Edits to a minibinder against a YfcE family phosphodiesterase

A phenylalanine on one of the target's loops is the most distinctive residue of this site: in the starting model, side chains from two binder helices gathered on it. Nearby lies a polar pocket lined with histidines and aspartates. The target is a YfcE family phosphodiesterase from Thermoprotei, possibly one domain of it, and the binder is a 93-residue miniprotein. Every structure and outcome here came from computation, with nothing measured at the bench.

Target sequence: MKVLALSDVHGNWRALKEVMSREEYDVVLIAGDLSDYGGSVEKVIEIISDFIKNFNIAVYSVLGNMDNPKLLTTLPNVETFKLLHGSVITHLNYLIIGFSGGLRSPFHTNFELSDSEYRSLIGEVVKTLHQTSVNQRLILLTHTPPYNTKVDLTYSGLHVGSEALREFIESYKPMLTICGHIHEGRGVDLVGNSLILNPGPLFRGYYATIDLNDEINYELKTLK

Starting binder: MSEEIKKKMKEYQKLLSENIDAGNMEDYAIHAGYKILGIDGDDVDEIEVIEFEFEEEVEDDEDDPNKIVISVKLEIEEKGEEYVLSPEKTRPK

In silico complex, binder last:
């Protein structure tokens, strides 16, 4: 399965349209921060509706900390575009789990959760996983990176990711985790054999392509 | 520029400086800029630029930590009835 991995769009719809038109993929995964920094709802809905008319490929997304959480309840019902928050969805032989929002910060951005709120949300998802086939391949889609990886490392040399998400990865061993949020954290890491990928901010032209087979091949790419 | 806007700029400058370790400081600076522009009144039209400056220490094995200055300068562009904030590129030293 070919994945187009995107994050941190920040209202750069031109970049989104360009990358979706240029690349070959079976699914698009977006690790949040879709809207501009003003947290626009109506503009996001308009753009998604226009894209859906032009593309017949599944797009799964989470919201980031800069997104308005009202999008979870106000997005029109569209078969090919879905927002995930504490959600499990089946795509082919994969289970995709999504957690929206960012960690609580002193800046009080639009969509923030504490790490204990992430643990509670994870607990509900785990109940759902026990009700579905445990043999399916697991993909984690988050905005917040997992704690203590190369992808949650800031310029100051501190790790700022979620411990709850790290613990989930250690326990449930998704084959792939796609995250965003930390722009300087663009890159990859491993937690055990679980691949962690931050494609970098799309609004700056960064993205990734991933080829999911028995082996995982990826390319960190840029728009010119 | 109104006293309310000046006060908010100082408050956000302090908040950003005190929390440089949070990472993703460009996003937080842009967010602060939008909060400032959300203040009602004619004084918003008098703002040409919103600028924040951060000092960041880079920890190493030495007792003499290095400092990096990160500067985020937000250019304000009117687009119809909306404002769009665009950061200039920030450069660590």
């Amino acid at each position: 399965m070919k994945v187009l991995a995107l994050s941190d769009v920040h209202g750069n719809w031109r970049a989104l349209k360009e990358v979706m038109s240029r690349e070959e993929y079976d699914v698009v995964l977006i690790a949040g921060d879709l809207s501009d920094y003003g947290g626009s709802v109506e503009k996001v809905i308009e753009i998604i509706s226009d894209f859906i008319k032009n593309f017949n490929i599944a797009v799964y997304s989470v919201l980031g900390n800069m997104d308005n959480p009202k999008l979870l309840t106000t997005l029109p019902n569209v078969e090919t575009f879905k927002l995930l928050h504490g959600s499990v969805i089946t795509h082919l032989n994969y289970l995709i789990i999504g957690f929206s929002g960012g960690l609580r910060s002193p800046f009080h951005t639009n969509f923030e959760l504490s790490d204990s709120e992430y643990r509670s949300l994870i607990g509900e998802v785990v109940k759902t996983l026990h009700q579905t086939s445990v043999n399916q391949r697991l993909i984690l889609l988050t905005h917040t990176p997992p704690y203590n990886t190369k992808v949650d490392l800031t310029y100051s040399g501190l790790h700022v990711g979620s411990e709850a998400l790290r613990e989930f990865i250690e326990s449930y061993k998704p084959m792939l985790t796609i995250c965003g949020h930390i722009h300087e954290g663009r890159g990859v890491d491993l937690v055990g054999n679980s691949l962690i990928l931050n494609p970098g901010p799309l609004f700056r032209g960064y993205y990734a392509t991933i080829d999911l087979n028995d082996e995982i091949n990826y390319e960190l790419k840029t728009l010119k | 520029m109104s006293e309310e806007i000046k006060k908010k700029m100082k408050e956000y400058q302090k908040l950003l400086s005190e929390n440089i370790d949070a990472g993703n400081m460009e996003d937080y600076a842009i967010h602060a800029g939008y909060k400032i522009l959300g203040i009602d009144g004619d004084d918003v039209d008098e703002i040409e630029v919103i600028e924040f400056e951060f000092e960041e220490e880079v920890e190493d094995d030495e007792d003499d930590p290095n400092k990096i200055v990160i500067s985020v300068k937000l250019e304000i562009e009117e687009k119809g009835e909306e404002y769009v904030l665009s950061p200039e590129k920030t450069r660590p030293k």

At the start, the binder's first helix lay against target P106 and F107. Its second helix ran past target Y37, M66 and T109 and placed D27 in the polar pocket. Each variant was made from, and compared with, the best design so far, called the template. Edits always refer to binder residues.

1. The D27->Y variant was predicted to bind less tightly than the template. The aspartate had hydrogen-bonded to target H10, Y37 and H183, despite lying near the like charges of target D8 and D33. Tyrosine gave no reliable pose, so I can only infer that the ring was a poor substitute for a compact hydrogen-bond acceptor.

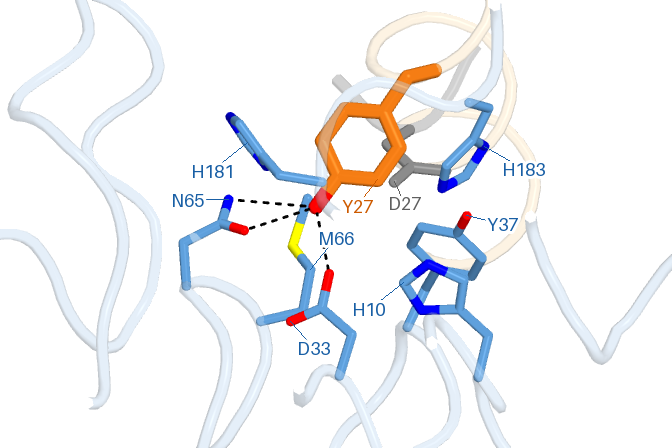
D27->Y near target H10, D33, Y37 and H183, with the old side chain gray, the new one orange and target residues blue. Dashes in these pictures mark polar contacts in a single prediction; the description keeps to bonds found in a majority of the models.

2. Think of M25->G as a neutral edit for predicted binding. The methionine had only grazed target F107, and glycine made no lasting contact. The pose shifted: binder L15 and L16 left F107 while N24 reached it, and binder E18 and A22 met target P106. Those exchanges may have balanced out, and the template stayed.

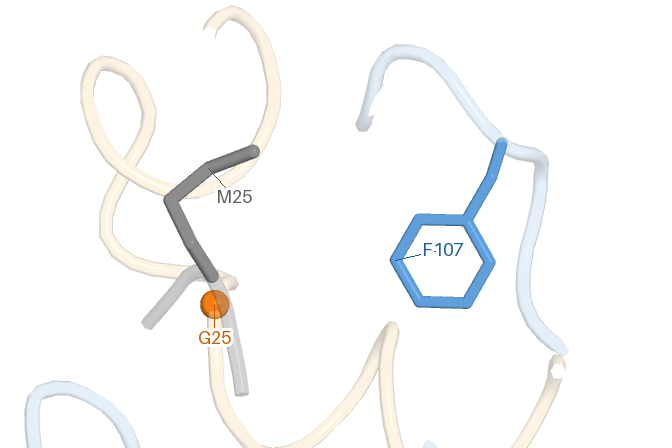
M25->G beside target F107.

3. With D27->S and Y28->E together, predicted affinity fell sharply. The pair removed the carboxylate from the pocket, along with the ring that had rested on target M66, F107 and T109. No dependable pose emerged, and either loss could have been responsible.

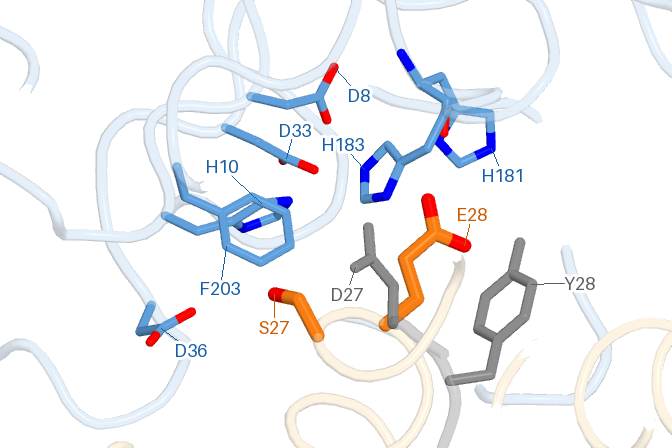
D27->S and Y28->E, with target D8, H10, D33, H181 and H183.

4. The variant with D27->E and H31->F was predicted to bind far more tightly, and became the template. The longer acid hydrogen-bonded to target N65 and H183 and lay against Y37 and M66. F31 covered target M66 and T109 as histidine had, but with a more hydrophobic ring. Binder G41 also gained backbone hydrogen bonds to target G38 and K43, and binder D42 met target S40. Neither edit could be credited alone.

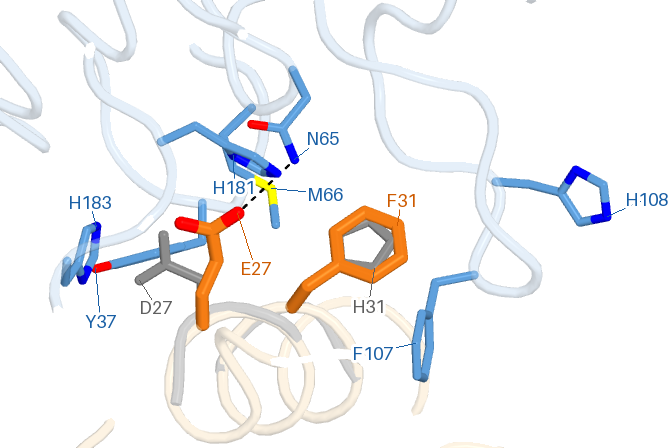
D27->E and H31->F among target Y37, N65, M66, F107 and H183.

5. L16->F with F31->H amounted to a large downgrade in predicted binding. F16 still touched target F107, and H31 kept M66 and T109 while adding a hydrogen bond to the target's Y37 backbone. However, the new contacts of binder G41 and D42 disappeared. Losing that loop's hold may have mattered, but the edits were not separated.

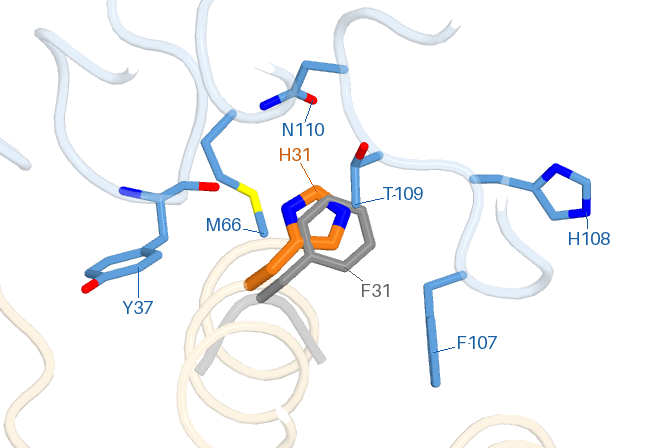
F31->H near target Y37, M66, F107 and T109.

6. When E27->Y was combined with G41->Y, computed affinity dropped steeply. The model could not place this binder with confidence. Tyrosine at 27 had already fared poorly alone. Replacing a glycine whose backbone bonded to target G38, S40 and K43 may have added strain or crowding.

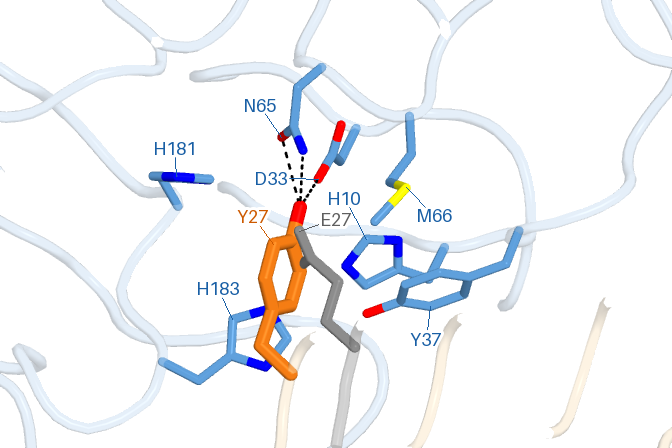
E27->Y with target H10, D33, Y37, N65 and H183.

7. The D21->S and N24->D variant was expected to bind less tightly than the template. Serine kept the backbone hydrogen bond to target S156 but lost contact with L158. Asparagine had bonded to the backbone of target H181 and H183, whereas aspartate bonded to the H183 side chain and sat near the negative E184. An amide can donate hydrogen bonds and a carboxylate cannot, which may explain part of the decline.

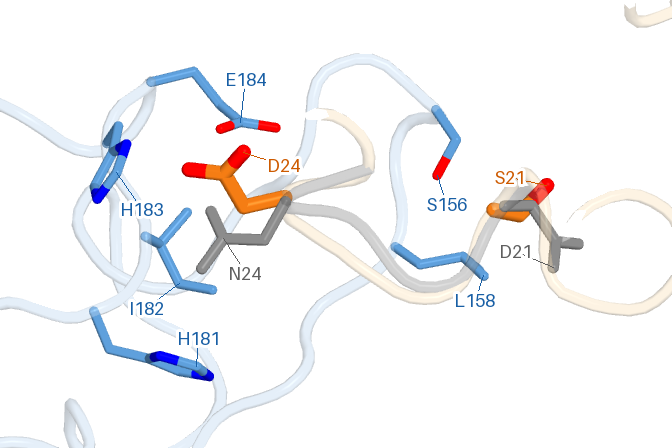
N24->D and D21->S beside target S156, L158, H181, H183 and E184.

8. N24->E with Y28->I was a major downgrade for modelled binding. No trustworthy pose remained to inspect. Once again an acid had replaced the amide at 24, and the ring spanning target M66, F107 and T109 was gone as well. Both were plausible causes.

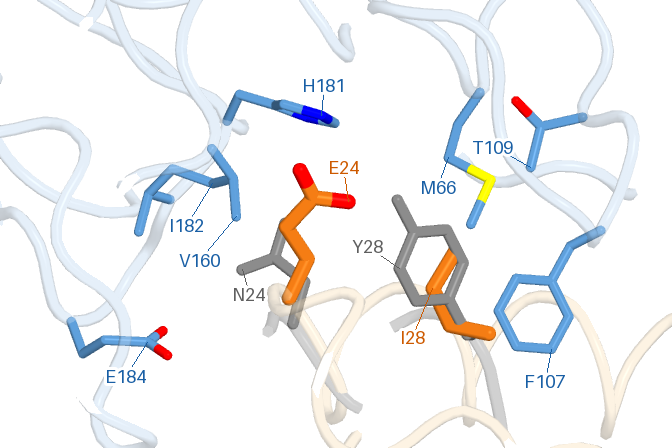
N24->E and Y28->I, with target M66, F107, T109, H181 and E184.

9. On making E26->R and F31->Y, predicted affinity decreased. Arginine traded the salt bridge with target R204 for one with D36 and touched F203, but now faced R204 with a like charge. Y31 retained target M66 and T109, added Y37 and bonded to the H108 backbone. Meanwhile, binder G41 and D42 lost contacts. Repulsion or the loosened loop could have outweighed the additions.

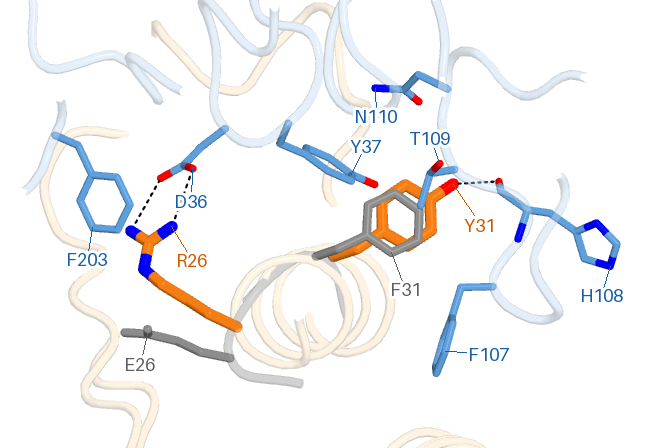
F31->Y and E26->R with target D36, Y37, H108, T109 and F203.

10. The E78->Y variant was predicted to bind more tightly, and was carried forward. Neither residue at this position, on the binder's second strand, made steady contact with the target. Elsewhere, target K43 gained a salt bridge from binder E46 and a backbone hydrogen bond from binder D43, while losing one from V44. Binder D21 left target L158. The effect was presumably indirect, and the contacts do not reveal its route.

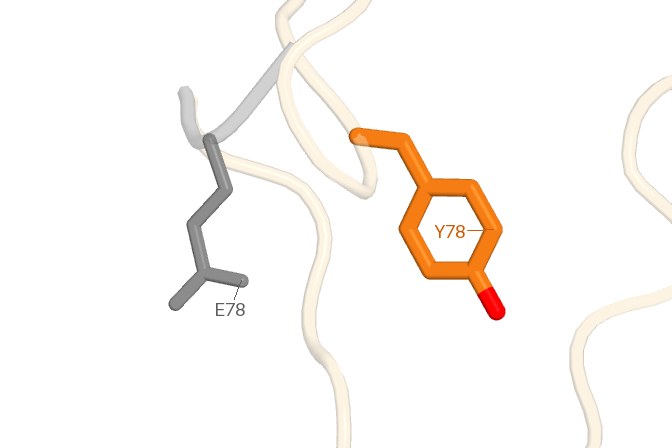
E78->Y, with the old binder laid onto the new pose and no target residue close enough to draw.

11. Count E27->F with Y34->S as a severe downgrade in predicted binding. Phenylalanine lay against target H10, Y37, H183 and F203 but could not replace the hydrogen bond to N65. Serine gave up the tyrosine's packing on target D36, Y37 and G38. The pose moved, and binder G41 and D42 lost contacts. Filling the pocket with a ring apparently did not compensate.

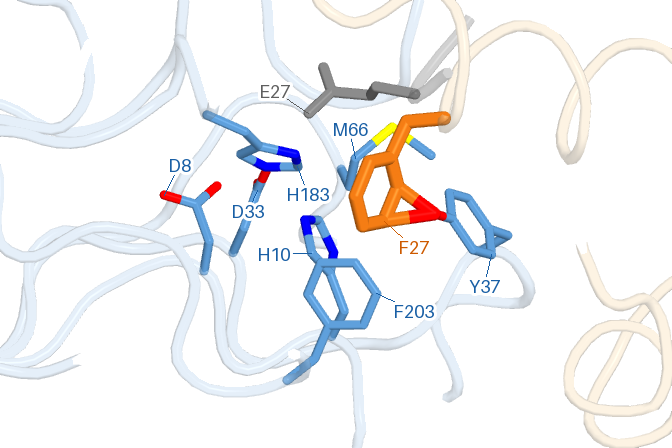
E27->F among target H10, Y37, H183 and F203.

12. With E27->D and F31->H, computed affinity stayed about level, and the template was kept. Aspartate bonded to target H10, Y37 and H183 in place of N65. Histidine held target M66 and T109 and bonded to the Y37 backbone. This reversed both edits of variant 4 without giving back their large gain. Perhaps Y78 had made them less necessary, but the contacts do not settle it.

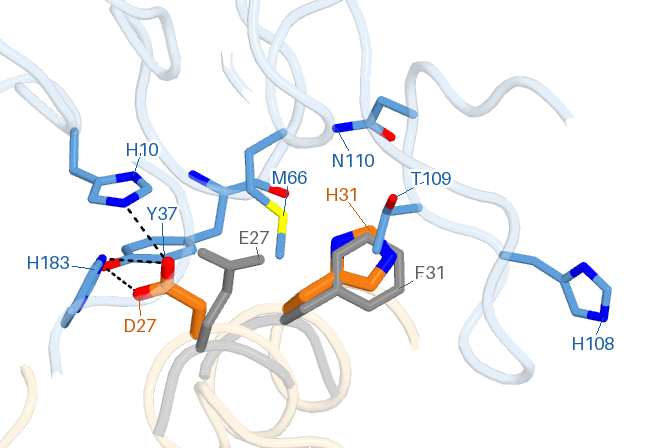
E27->D and F31->H with target H10, Y37, M66, T109 and H183.

13. The variant carrying L16->I and E57->R was predicted to bind more tightly, and took over as template. Isoleucine touched target F107 as leucine had, while position 57, on the first strand, had no stable target contact before or after. Binder L15 gained target P106, M25 gained F107, and D21 made a backbone hydrogen bond to S156. The binder may have seated better around F107, through either edit.

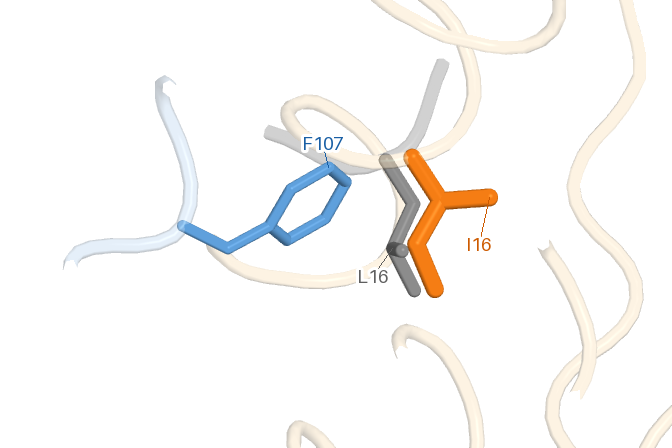
L16->I beside target F107.

14. I16->M with E27->D was essentially neutral for modelled binding, so the template stood. Methionine preserved the contact with target F107. Aspartate kept the bond to target H10 and exchanged N65 for Y37 and H183, although binder N24 lost its bond to the H183 backbone. Both positions seemed to tolerate a change of shape within the same chemistry.

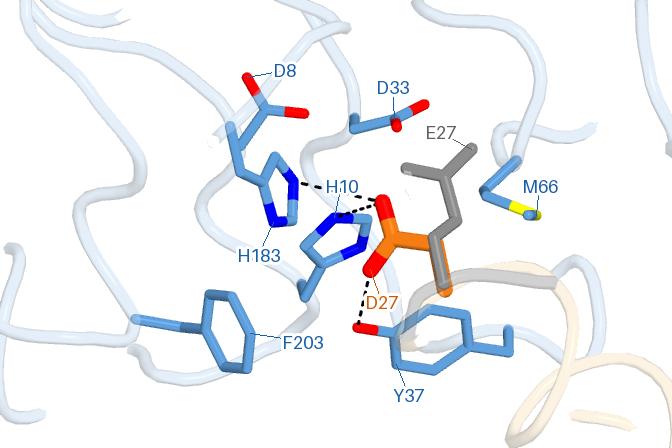
E27->D with target D8, H10, D33, Y37 and H183.

15. Given I30->W and F54->N, expected affinity fell a long way. Tryptophan rested on target Y37 just as isoleucine had, and position 54 made no steady contact either way. Among other changes, binder N24, M25 and G41 lost contacts with target E184, F107 and K43, respectively. The larger ring may have displaced the binder, or removing a hydrophobic strand residue may have unsettled its fold.

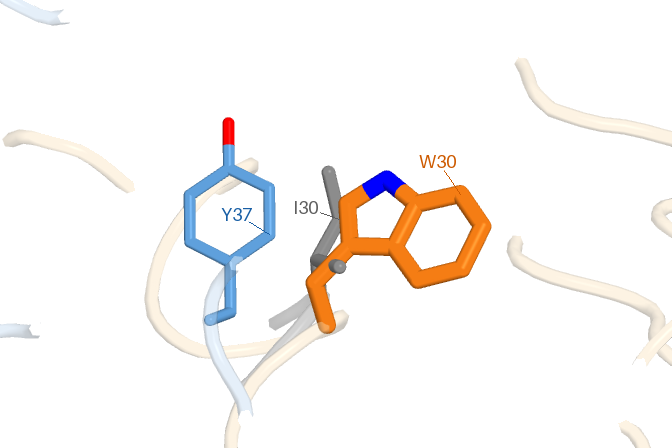
I30->W beside target Y37.

16. The L15->F and E27->D variant was predicted to bind much less tightly. Aspartate made its familiar bonds to target H10, Y37 and H183. Leucine had touched both target P106 and F107, but phenylalanine touched only F107. Binder I16 also lost F107, and N19 lost P106, suggesting that the first helix sat less well.

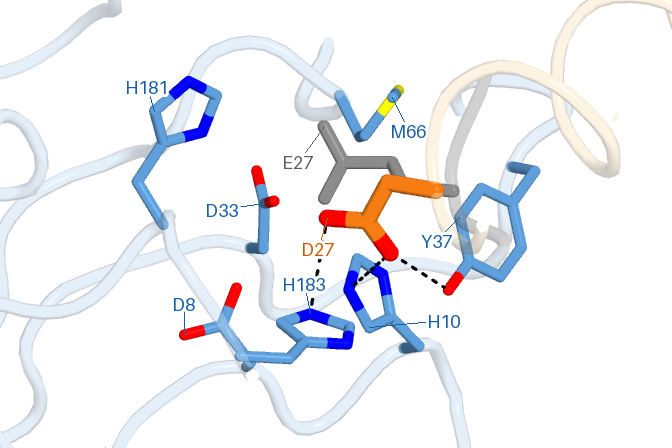
E27->D among target H10, Y37, M66, H181 and H183.

17. Think of E27->D alone as neutral for predicted binding. Bonds to target Y37 and H183 replaced the one to N65, H10 was retained, and the template was unchanged. Either acid therefore seemed to serve, which pointed to L15->F as the likely cause of the previous decline.

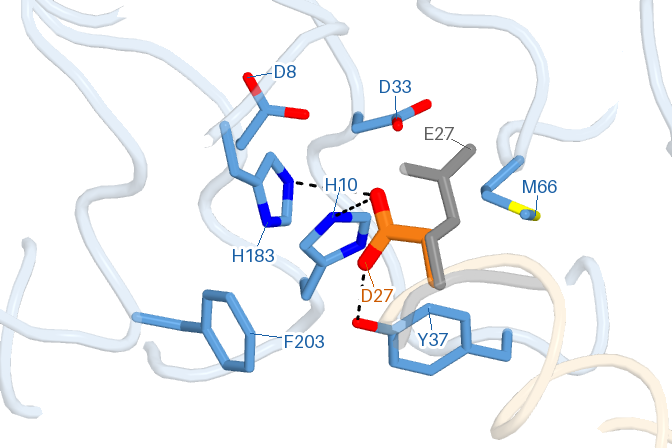
E27->D by itself, with target D8, H10, D33, Y37 and H183.

18. With L15->A, predicted affinity decreased greatly. Alanine lost target P106 and hardly reached F107, and binder I16 lost F107 too. Taken with the phenylalanine result, this suggested that leucine had the size and shape to meet both target residues and keep its neighbour in place.

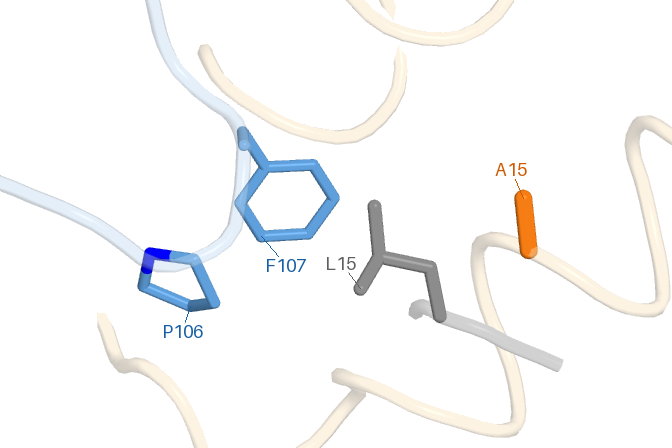
L15->A beside target P106 and F107.

The best design was variant 13, carrying L16->I, D27->E, H31->F, E57->R and E78->Y. Its modelled interface was confident, and it was predicted to bind far more tightly than the start.

Final binder: MSEEIKKKMKEYQKLISENIDAGNMEEYAIFAGYKILGIDGDDVDEIEVIEFEFEERVEDDEDDPNKIVISVKLEIEYKGEEYVLSPEKTRPK

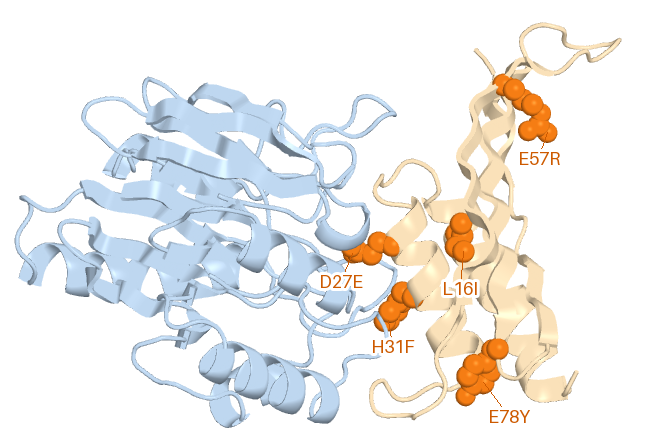
The whole final complex, with the target pale blue, the binder pale orange and side chains that differ from the start as orange spheres.

For this target, the predictions favored hydrophobic packing around P106 and F107. That meant leucine at binder position 15, rather than alanine or phenylalanine, and leucine, isoleucine or methionine at 16. Methionine at 25 was dispensable when tested. In the polar pocket, they favored aspartate or glutamate at binder 27, hydrogen-bonding to target H10 and its neighbours despite the nearby acids. Every variant with an aromatic residue or serine there fared worse.

The preferred model also kept binder Y28 on target F107 and T109, and binder I30 and Y34 on target Y37. A ring at 31 covered target M66 and T109, though phenylalanine was not shown to be essential. Around the edge, binder N24 bonded to the target's H181 and H183 backbone, E26 paired with target R204, and the loop from G41 to E46 held target G38 through K43. These preferences came mostly from paired edits and are less certain. With that caution, the predictions argued against an acid at 24, arginine at 26, losing the rings at 28 or 34, and added bulk at 30 or 41.